# Side-chain swaps in a nanobody against an AP2-like integrase domain

The target is an AP2-like integrase N-terminal domain-containing protein from Phytohabitans.

Target sequence: MARLAKLVEQANLISHEPIPGTPGVLVQVQLHHDRDRGWWEVTARETRGDRRKTQQRYQSEQEAQEVLGRVYALYEGQGRWEVQNYRER

Starting nanobody, numbered sequentially along the chain: QVQLVESGGGLVQAGGSLRLSCAASGSTISDIVTGWYRQAPGKQRDFLAVILRSGSIEYADSVKGRFTISRDNAKNTAYLQMNSLKVEDTAVYYCAAFPVGRGLKRYWGQGTQVTVSS

A model of the two together, with the target as the first chain:
């Protein structure tokens, strides 16, 4: 199951206000694509506070990318986003 | 290239209302994620509201129940209706667009000043 989904995008929200002894990454978001099954999975995890983790699957990249955009918008201003894209094989 | 122009700011008494507009060009408003933010002098830019392409909406807790985001696709414009305004709502208000696609892209308007007097 897990071996079929590929990481295609990852984003880390880096805190503007570093606090020694605490994580500098406030939120991590990942997008996985399962080519064989055709779903796109968004995982979002907060590293502070309630440490929420959400994971949901979508039938299209557009739907999944919009969810990533929502997360980017929600946290805009709390830190600096670093985004990495990965190739699929 | 998405261009955004805010309007509708001004001076209003506490308890009053204002409607801000964010006119978009270079992209169709229904194809982008649109958000509203504000920044008071010396403070971080705060998230207020976001509307997704589907029309799904989310608000910051601090404005829930007082502010309403909407859009008019025919006018290619997003709105922020602000009711029950407080002095602490005084800030420059910005709209932002987040075009859907891989990587993070974002476009900002120039901002519009809202001043709430007691």
């Amino acid at each position: 199951m897990a071996r079929l989904a590929k990481l295609v995008e990852q984003a880390n929200l880096i805190s503007h206000e570093p606090i020694p002894g605490t994580p500098g990454v406030l939120v991590q978001v990942q997008l996985h694509h399962d080519r064989d099954r055709g779903w796109w999975e968004v995982t979002a995890r907060e590293t502070r506070g309630d440490r929420r983790k959400t994971q949901q699957r979508y039938q299209s990249e557009q739907e999944a990318q919009e969810v990533l955009g929502r997360v980017y918008a929600l946290y805009e201003g709390q830190g600096r986003w670093e985004v990495q894209n990965y190739r699929e094989r | 290239q998405v261009q955004l122009v805010e309007s509708g700011g001004g001076l209003v008494q506490a308890g009053g209302s204002l409607r801000l507009s964010c006119a978009a060009s270079g992209s169709t408003i229904s194809d982008i994620v649109t958000g509203w933010y504000r920044q008071a002098p010396g403070k971080q830019r705060d998230f207020l509201a976001v509307i997704l392409r589907s029309g799904s909406i989310e608000y910051a807790d601090s404005v829930k129940g007082r502010f309403t985001i909407s859009r008019d696709n025919a006018k290619n414009t997003a709105y922020l209706q602000m009711n029950s305004l407080k002095v602490e709502d005084t800030a420059v208000y910005y709209c932002a667009a987040f075009p859907v696609g891989r990587g993070l892209k974002r476009y900002w308007g120039q901002g519009t000043q809202v001043t709430v007097s007691s």

All structures and binding effects described here are computed, and none has been measured.

## Mutant 1: p.Leu52Tyr and p.Glu58Gln

After p.Leu52Tyr and p.Glu58Gln, the binder is predicted to hold the target far more loosely than does the template, the best design so far (here the starting nanobody). In CDR2, Leu52 rests against target Arg70, while Glu58 forms a salt bridge with that arginine and touches target Leu74. The mutant has no reliable pose. Tyrosine may crowd the site and glutamine gives up the charge, but their effects cannot be separated. Neither swap is kept.

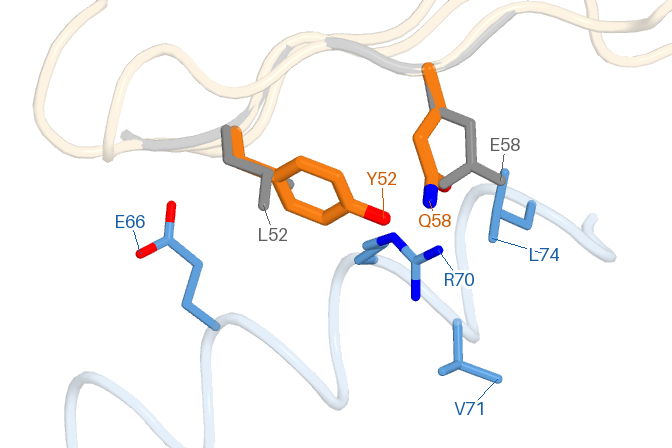
Swaps p.Leu52Tyr and p.Glu58Gln on the template's pose near target Arg70 and Leu74, with old side chains gray, new ones orange and target residues blue. The close-ups each come from a single predicted structure, whose polar contacts are dashed; the text follows the consensus of the predictions, so the two can differ.

## Mutant 2: p.Arg53Tyr, p.Phe98Ile, p.Arg102Glu and p.Leu104Arg

Relative to the template, these four swaps make the nanobody a poorer predicted binder. Binder Arg53 in CDR2 pairs with target Glu66, and Arg102 in CDR3 with target Glu61 and Glu88. Also in CDR3, Phe98 covers target Ala73, and Leu104 lies against target Tyr72, Trp81 and Val83. No dependable pose emerges. An acid among acids and a charge on a hydrophobic patch are both plausible liabilities. The template stands.

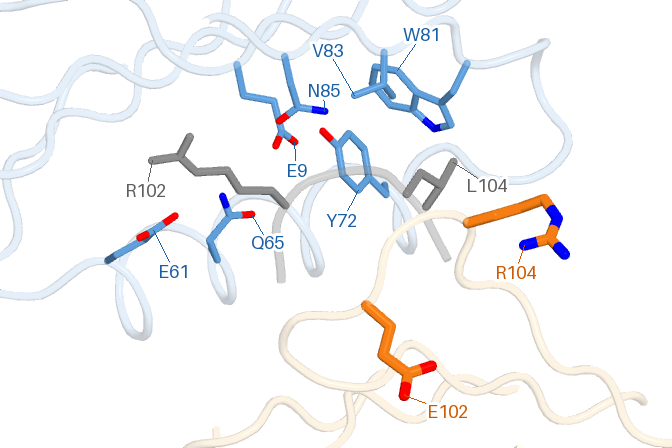
Swaps p.Arg102Glu and p.Leu104Arg on the template's pose, with target Glu61, Tyr72, Trp81 and Val83.

## Mutant 3: p.Leu52Tyr and p.Gly103Asp

The predicted binding outcome for p.Leu52Tyr with p.Gly103Asp, compared with the template, is a large loss. The backbone of Gly103 in CDR3 hydrogen-bonds to target Glu9, so aspartate may bring like charges together. Tyrosine again replaces the leucine beside target Arg70. The mutant's placement is uncertain and either swap could be responsible, so both are dropped.

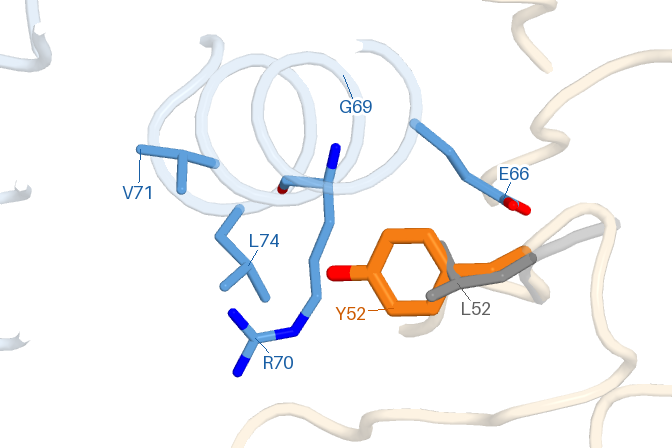
Swap p.Leu52Tyr on the template's pose, near target Glu66, Arg70 and Leu74.

## Mutant 4: p.Leu52Trp and p.Arg106Tyr

Predicted binding after p.Leu52Trp and p.Arg106Tyr is sharply reduced from the template's. Binder Arg106, in CDR3, lies along target Glu76 and forms a salt bridge that tyrosine cannot make. Tryptophan puts a still larger ring where the leucine meets target Arg70. With no trustworthy pose, crowding and lost charge remain conjectures. The template is unchanged.

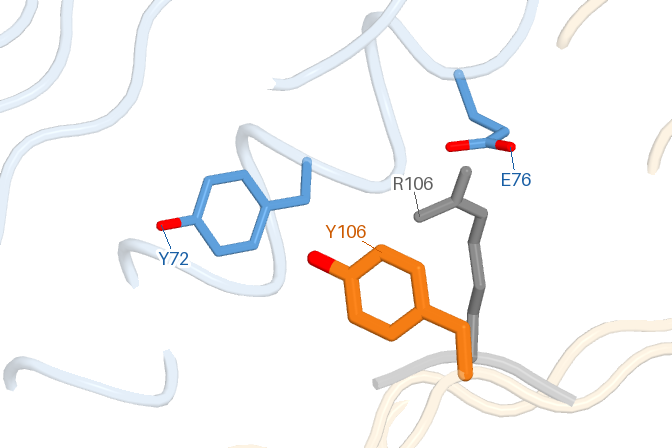
Swap p.Arg106Tyr on the template's pose, beside target Tyr72 and Glu76.

## Mutant 5: p.Arg53Thr

After p.Arg53Thr, the binder is expected to hold the target more tightly than the template does. Threonine gives up the arginine's salt bridge and packing with target Glu66, but keeps the backbone hydrogen bond and adds a side-chain one. Neighboring binder Ser54 gains a backbone hydrogen bond to the same glutamate. A short polar residue may let CDR2 settle around this carboxylate better than a long, flexible one. This mutant becomes the template.

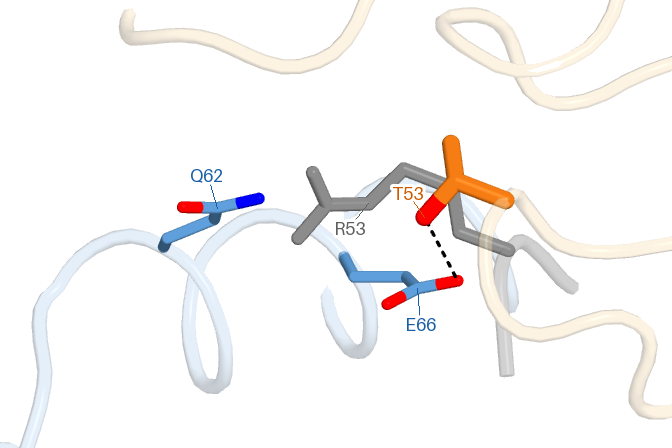
Swap p.Arg53Thr, with target Gln62 and Glu66.

## Mutant 6: p.Leu104Val

Relative to the new template, p.Leu104Val makes the nanobody a much poorer predicted binder. Leucine fills the hydrophobic patch of target Tyr72, Trp81 and Val83, whereas the valine mutant cannot be placed with confidence. Valine is also hydrophobic, but it is shorter and branches next to the backbone, so reach and shape probably matter here. Leu104 stays.

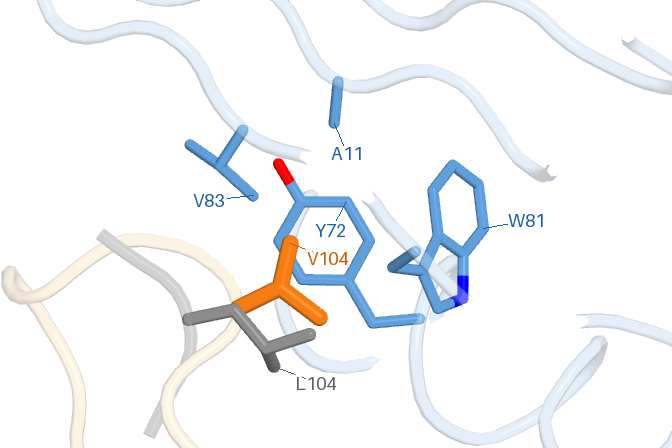
Swap p.Leu104Val, with target Tyr72, Trp81 and Val83.

## Mutant 7: p.Arg102Tyr

The computed binding outcome for p.Arg102Tyr, set against the template, is a large loss. Binder Arg102 touches target Val8 and forms salt bridges with target Glu61 and Glu88. Neutral tyrosine cannot replace that pairing, and the pose becomes unreliable. With the rest of the binder as it stands, CDR3 seems to depend on this anchor. The swap is set aside.

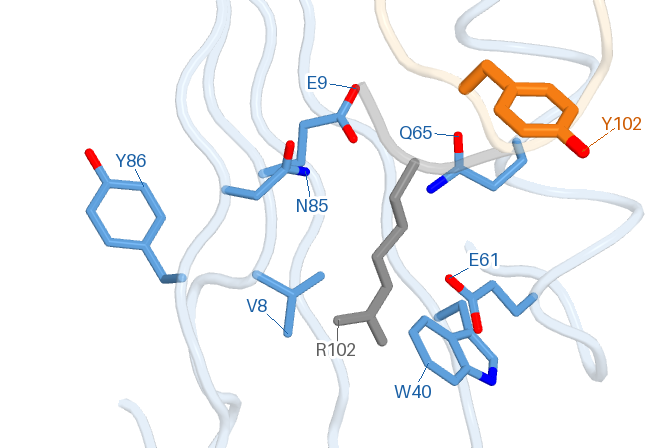
Swap p.Arg102Tyr on the template's pose, near target Val8, Glu9 and Glu61.

## Mutant 8: p.Leu104Glu and p.Arg106Leu

Modelled binding after p.Leu104Glu and p.Arg106Leu falls far below the template's. One swap offers a carboxylate to the hydrophobic patch around target Trp81. The other offers a hydrocarbon to target Glu76 in place of its salt-bridge partner. Both look chemically mismatched, although no settled pose shows what happens. Neither is carried forward.

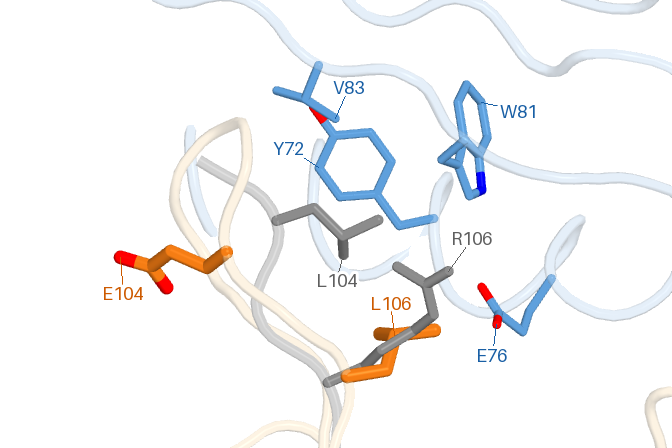
Swaps p.Leu104Glu and p.Arg106Leu on the template's pose, with target Tyr72, Glu76, Trp81 and Val83.

## Mutant 9: p.Arg102Tyr and p.Gly103Phe

After p.Arg102Tyr and p.Gly103Phe, the binder is predicted to grip the target far more loosely than the template does. The arginine's links to target Glu61 and Glu88 are forfeited, and a bulky ring replaces the glycine whose backbone bonds to target Glu9. The pose is again uncertain. Since p.Arg102Tyr alone is already costly in this template, little can be inferred about the phenylalanine. Both swaps are discarded.

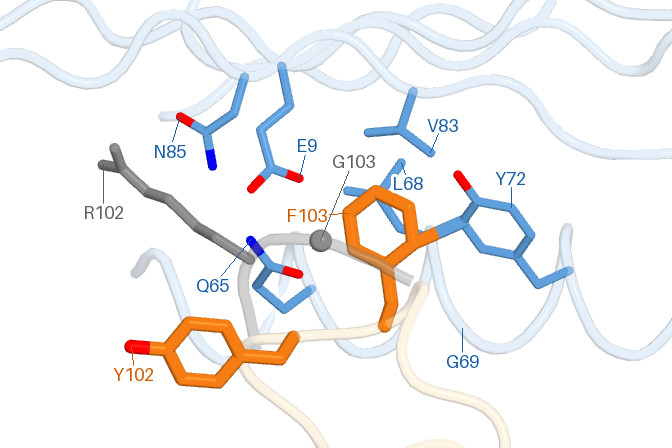
Swaps p.Arg102Tyr and p.Gly103Phe, with target Glu9, Gln65, Tyr72 and Asn85.

## Mutant 10: p.Leu52Tyr and p.Arg102Gln

Relative to the template, p.Leu52Tyr with p.Arg102Gln yields a much poorer predicted binder, with no well-defined pose. Glutamine can donate hydrogen bonds but lacks the charge that pairs with target Glu61 and Glu88. Tyrosine once more replaces the leucine against target Arg70. Every aromatic tried at binder position 52 accompanies a loss, though always alongside another swap. The template stands.

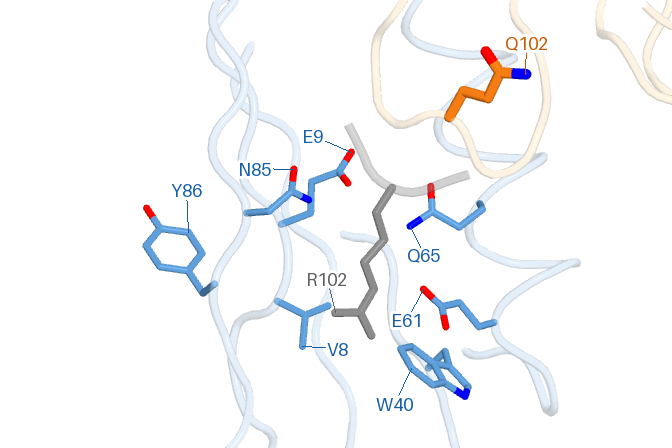
Swap p.Arg102Gln on the template's pose, near target Val8, Glu61 and Gln65.

## Mutant 11: p.Val33Thr and p.Lys105Arg

The predicted binding outcome for p.Val33Thr with p.Lys105Arg, compared with the template, is a gain. Val33 in CDR1 only grazes target Glu66, Gly69 and Ala73, and the threonine has no persistent contact. Neither lysine nor arginine at CDR3 position 105 engages the target steadily. Elsewhere, binder Ser54 adds a side-chain hydrogen bond to target Glu66. The benefit may be indirect and cannot be assigned to either swap. Both enter the template.

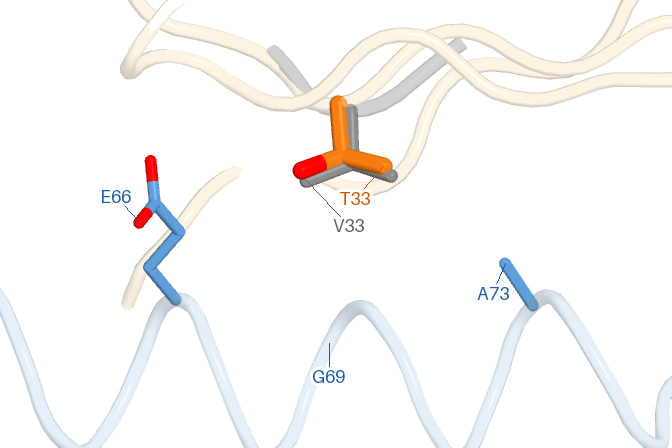
Swap p.Val33Thr, with target Glu66, Gly69 and Ala73.

## Mutant 12: p.Thr53Lys, p.Pro99Glu, p.Val100Thr and p.Arg102Tyr

Predicted binding after these four swaps is improved over the template's. In CDR2, Lys53 retains only the backbone hydrogen bond to target Glu66. In CDR3, position 99 makes no lasting contact before or after, and Thr100 leans on target Tyr72 where valine met target Gln65. Tyr102 lies against target Arg87, replacing the arginine's contacts with target Val8, Glu61 and Glu88. Binder Val50 now touches target Ala73, and the backbone of binder Gly101 bonds to target Gln65.

The same tyrosine is costly alone in mutant 7, so context matters. Removing the proline may let CDR3 rearrange and lay the ring against an arginine, a common favorable pairing, but no swap's share is isolated. All four join the template.

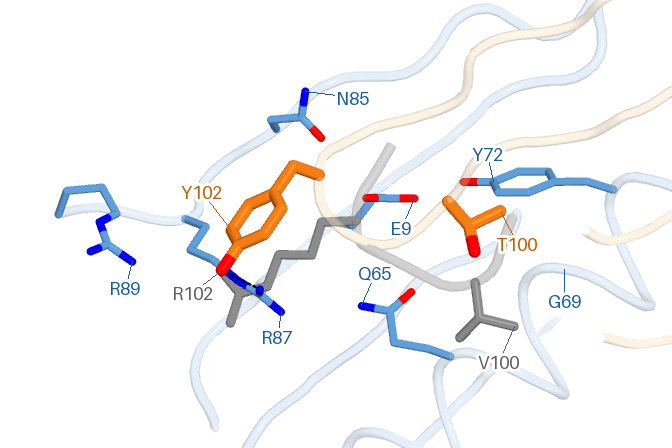
Swaps p.Arg102Tyr and p.Val100Thr, with target Gln65, Tyr72, Arg87 and Arg89.

## Mutant 13: p.Ile32Tyr and p.Ile57Thr

After p.Ile32Tyr and p.Ile57Thr, the binder is expected to hold the target more tightly than the template does. Neither position, in CDR1 and CDR2 respectively, touches the target consistently before or after. Elsewhere, framework Phe47 reaches target Ala73, and binder Tyr102 gains a backbone hydrogen bond to target Arg89. The contacts do not reveal how the swaps bring this about. The mutant becomes the template.

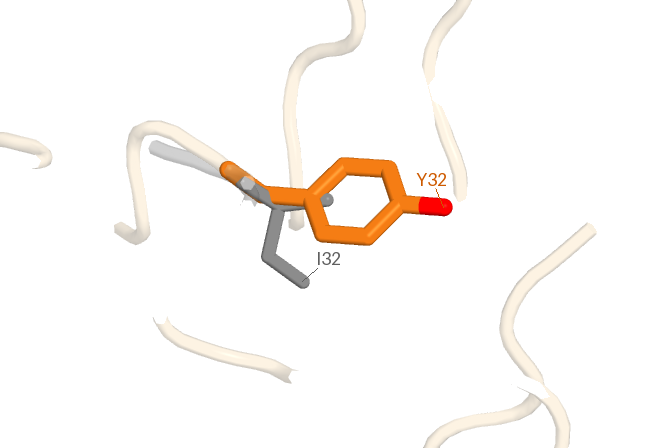
Swap p.Ile32Tyr, with no target residue near enough to be drawn.

## Mutant 14: p.Thr100Lys and p.Arg106Thr

Relative to the template, p.Thr100Lys with p.Arg106Thr makes the nanobody a much poorer predicted binder. Lysine puts a long, charged chain where compact Thr100 meets target Tyr72, and threonine at 106 cannot form the salt bridge to target Glu76. Either could explain the lack of a reliable pose. Neither is kept.

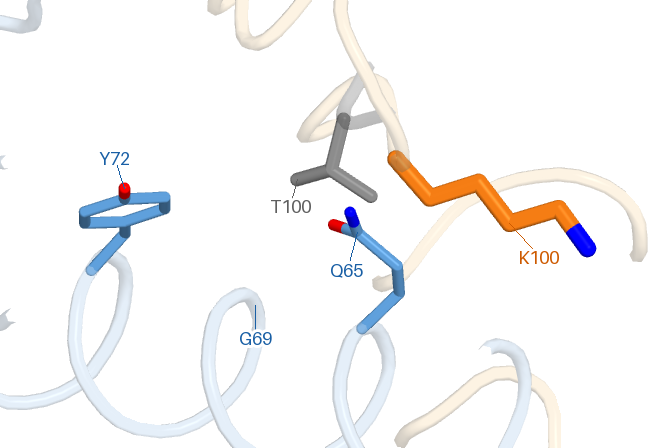
Swap p.Thr100Lys on the template's pose, near target Gln65, Gly69 and Tyr72.

## Mutant 15: p.Phe98Trp and p.Arg106His

The computed binding outcome for p.Phe98Trp with p.Arg106His, set against the template, is a large loss. Binder Phe98 now nestles against Tyr72, Ala73 and Glu76 of the target helix, where tryptophan may be too big. Histidine is shorter than arginine and mostly neutral, so it is an unlikely substitute opposite target Glu76. The pose is too uncertain to distinguish these explanations. The template is retained.

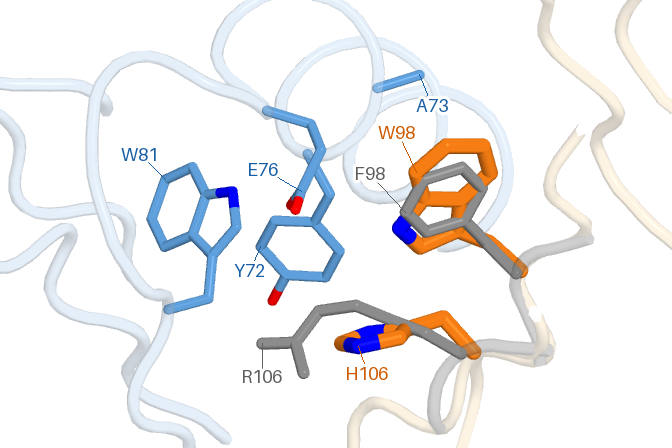
Swaps p.Phe98Trp and p.Arg106His, with target Tyr72, Ala73, Glu76 and Trp81.

## Mutant 16: p.Leu52Arg, p.Thr100Ile, p.Gly101Arg and p.Tyr102Leu

Modelled binding after these four swaps is greatly reduced from the template's, and no convincing pose is found. Binder Leu52 contacts target Glu66 and Arg70, and Thr100 contacts target Tyr72. The backbone of binder Gly101 bonds to target Gln65 and Arg87, while Tyr102 lies against target Arg87 and Arg89. Each new arginine may face a like charge, and leucine lacks the tyrosine's flat ring, but the cause is unresolved. All four are dropped.

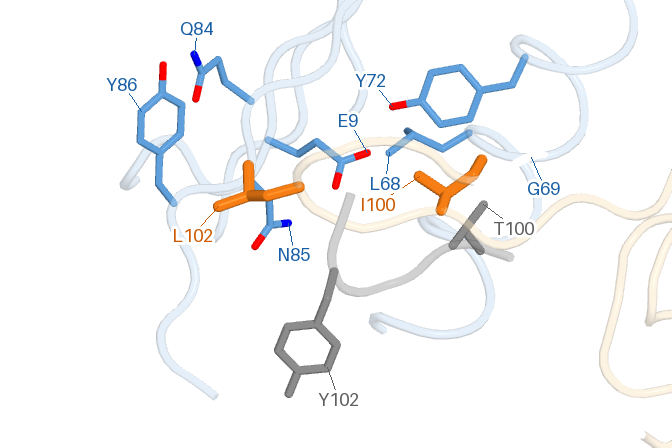
Swaps p.Tyr102Leu and p.Thr100Ile on the template's pose, near target Glu9, Tyr72 and Asn85.

## Mutant 17: p.Gly101Thr and p.Leu104Thr

After p.Gly101Thr and p.Leu104Thr, the binder is predicted to hold the target far more loosely than the template does, without a dependable pose. A branched side chain at 101 may disturb the backbone bonds to target Gln65 and Arg87. Threonine at 104 resembles the valine of mutant 6 in shape and is more polar, so it probably fills the patch at target Trp81 poorly. Neither swap is adopted.

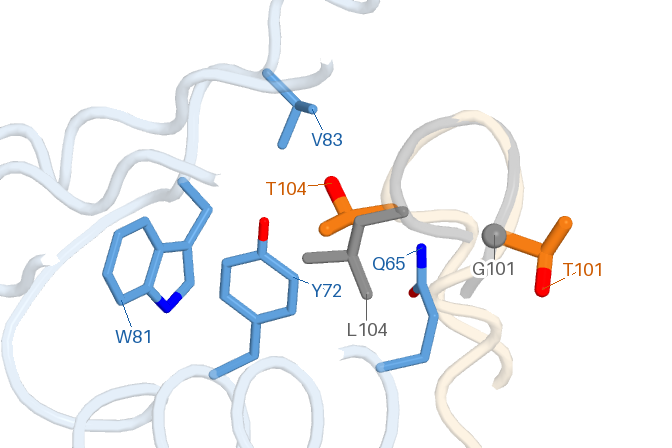
Swaps p.Gly101Thr and p.Leu104Thr, with target Gln65, Tyr72, Trp81 and Val83.

## What the predictions favor

The best design is mutant 13, with a confidently modelled interface and far better predicted binding than the starting nanobody.

Final sequence: QVQLVESGGGLVQAGGSLRLSCAASGSTISDYTTGWYRQAPGKQRDFLAVILKSGSTEYADSVKGRFTISRDNAKNTAYLQMNSLKVEDTAVYYCAAFETGYGLRRYWGQGTQVTVSS

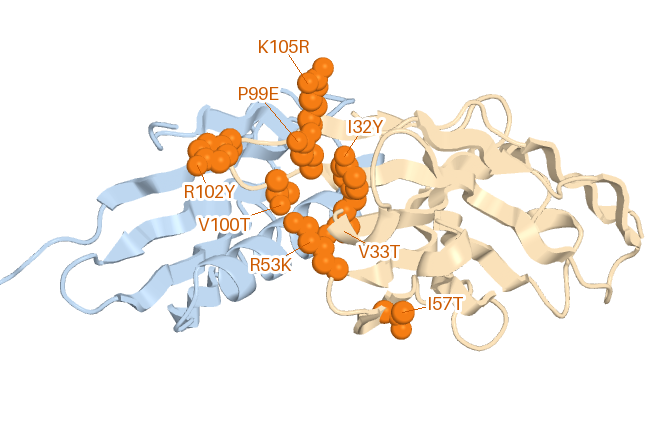
The final complex, with the target pale blue, the binder pale orange and side chains that differ from the start as orange spheres.

The predictions favor a binder that covers the target helix from Gln65 to Glu76 and extends CDR3 onto the neighboring strands. Binder Leu104 supplies a hydrophobic side chain of suitable reach for target Tyr72, Trp81 and Val83, and even valine is disfavored there. Binder Phe47, Val50 and Phe98 surround target Ala73, while framework Tyr37 bonds to its backbone and joins Trp108 against target Glu76.

Polar contacts flank this core. Binder Arg106 pairs with target Glu76, binder Glu58 with target Arg70, and the small, polar Ser54 hydrogen-bonds to target Glu66, which needs no salt bridge from position 53. In CDR3, compact Thr100 meets target Tyr72, and Gly101 and Gly103 bond through their backbones. Position 102 depends on its surroundings, with arginine favored in the original loop and tyrosine accommodated against target Arg87 and Arg89 in the revised one.

The changes to avoid are shortening or charging Leu104, removing the charge of Arg106, enlarging Leu52 or Phe98, and adding side chains at the two glycines. Apart from the valine at 104, these warnings rest on combined swaps and are correspondingly less certain.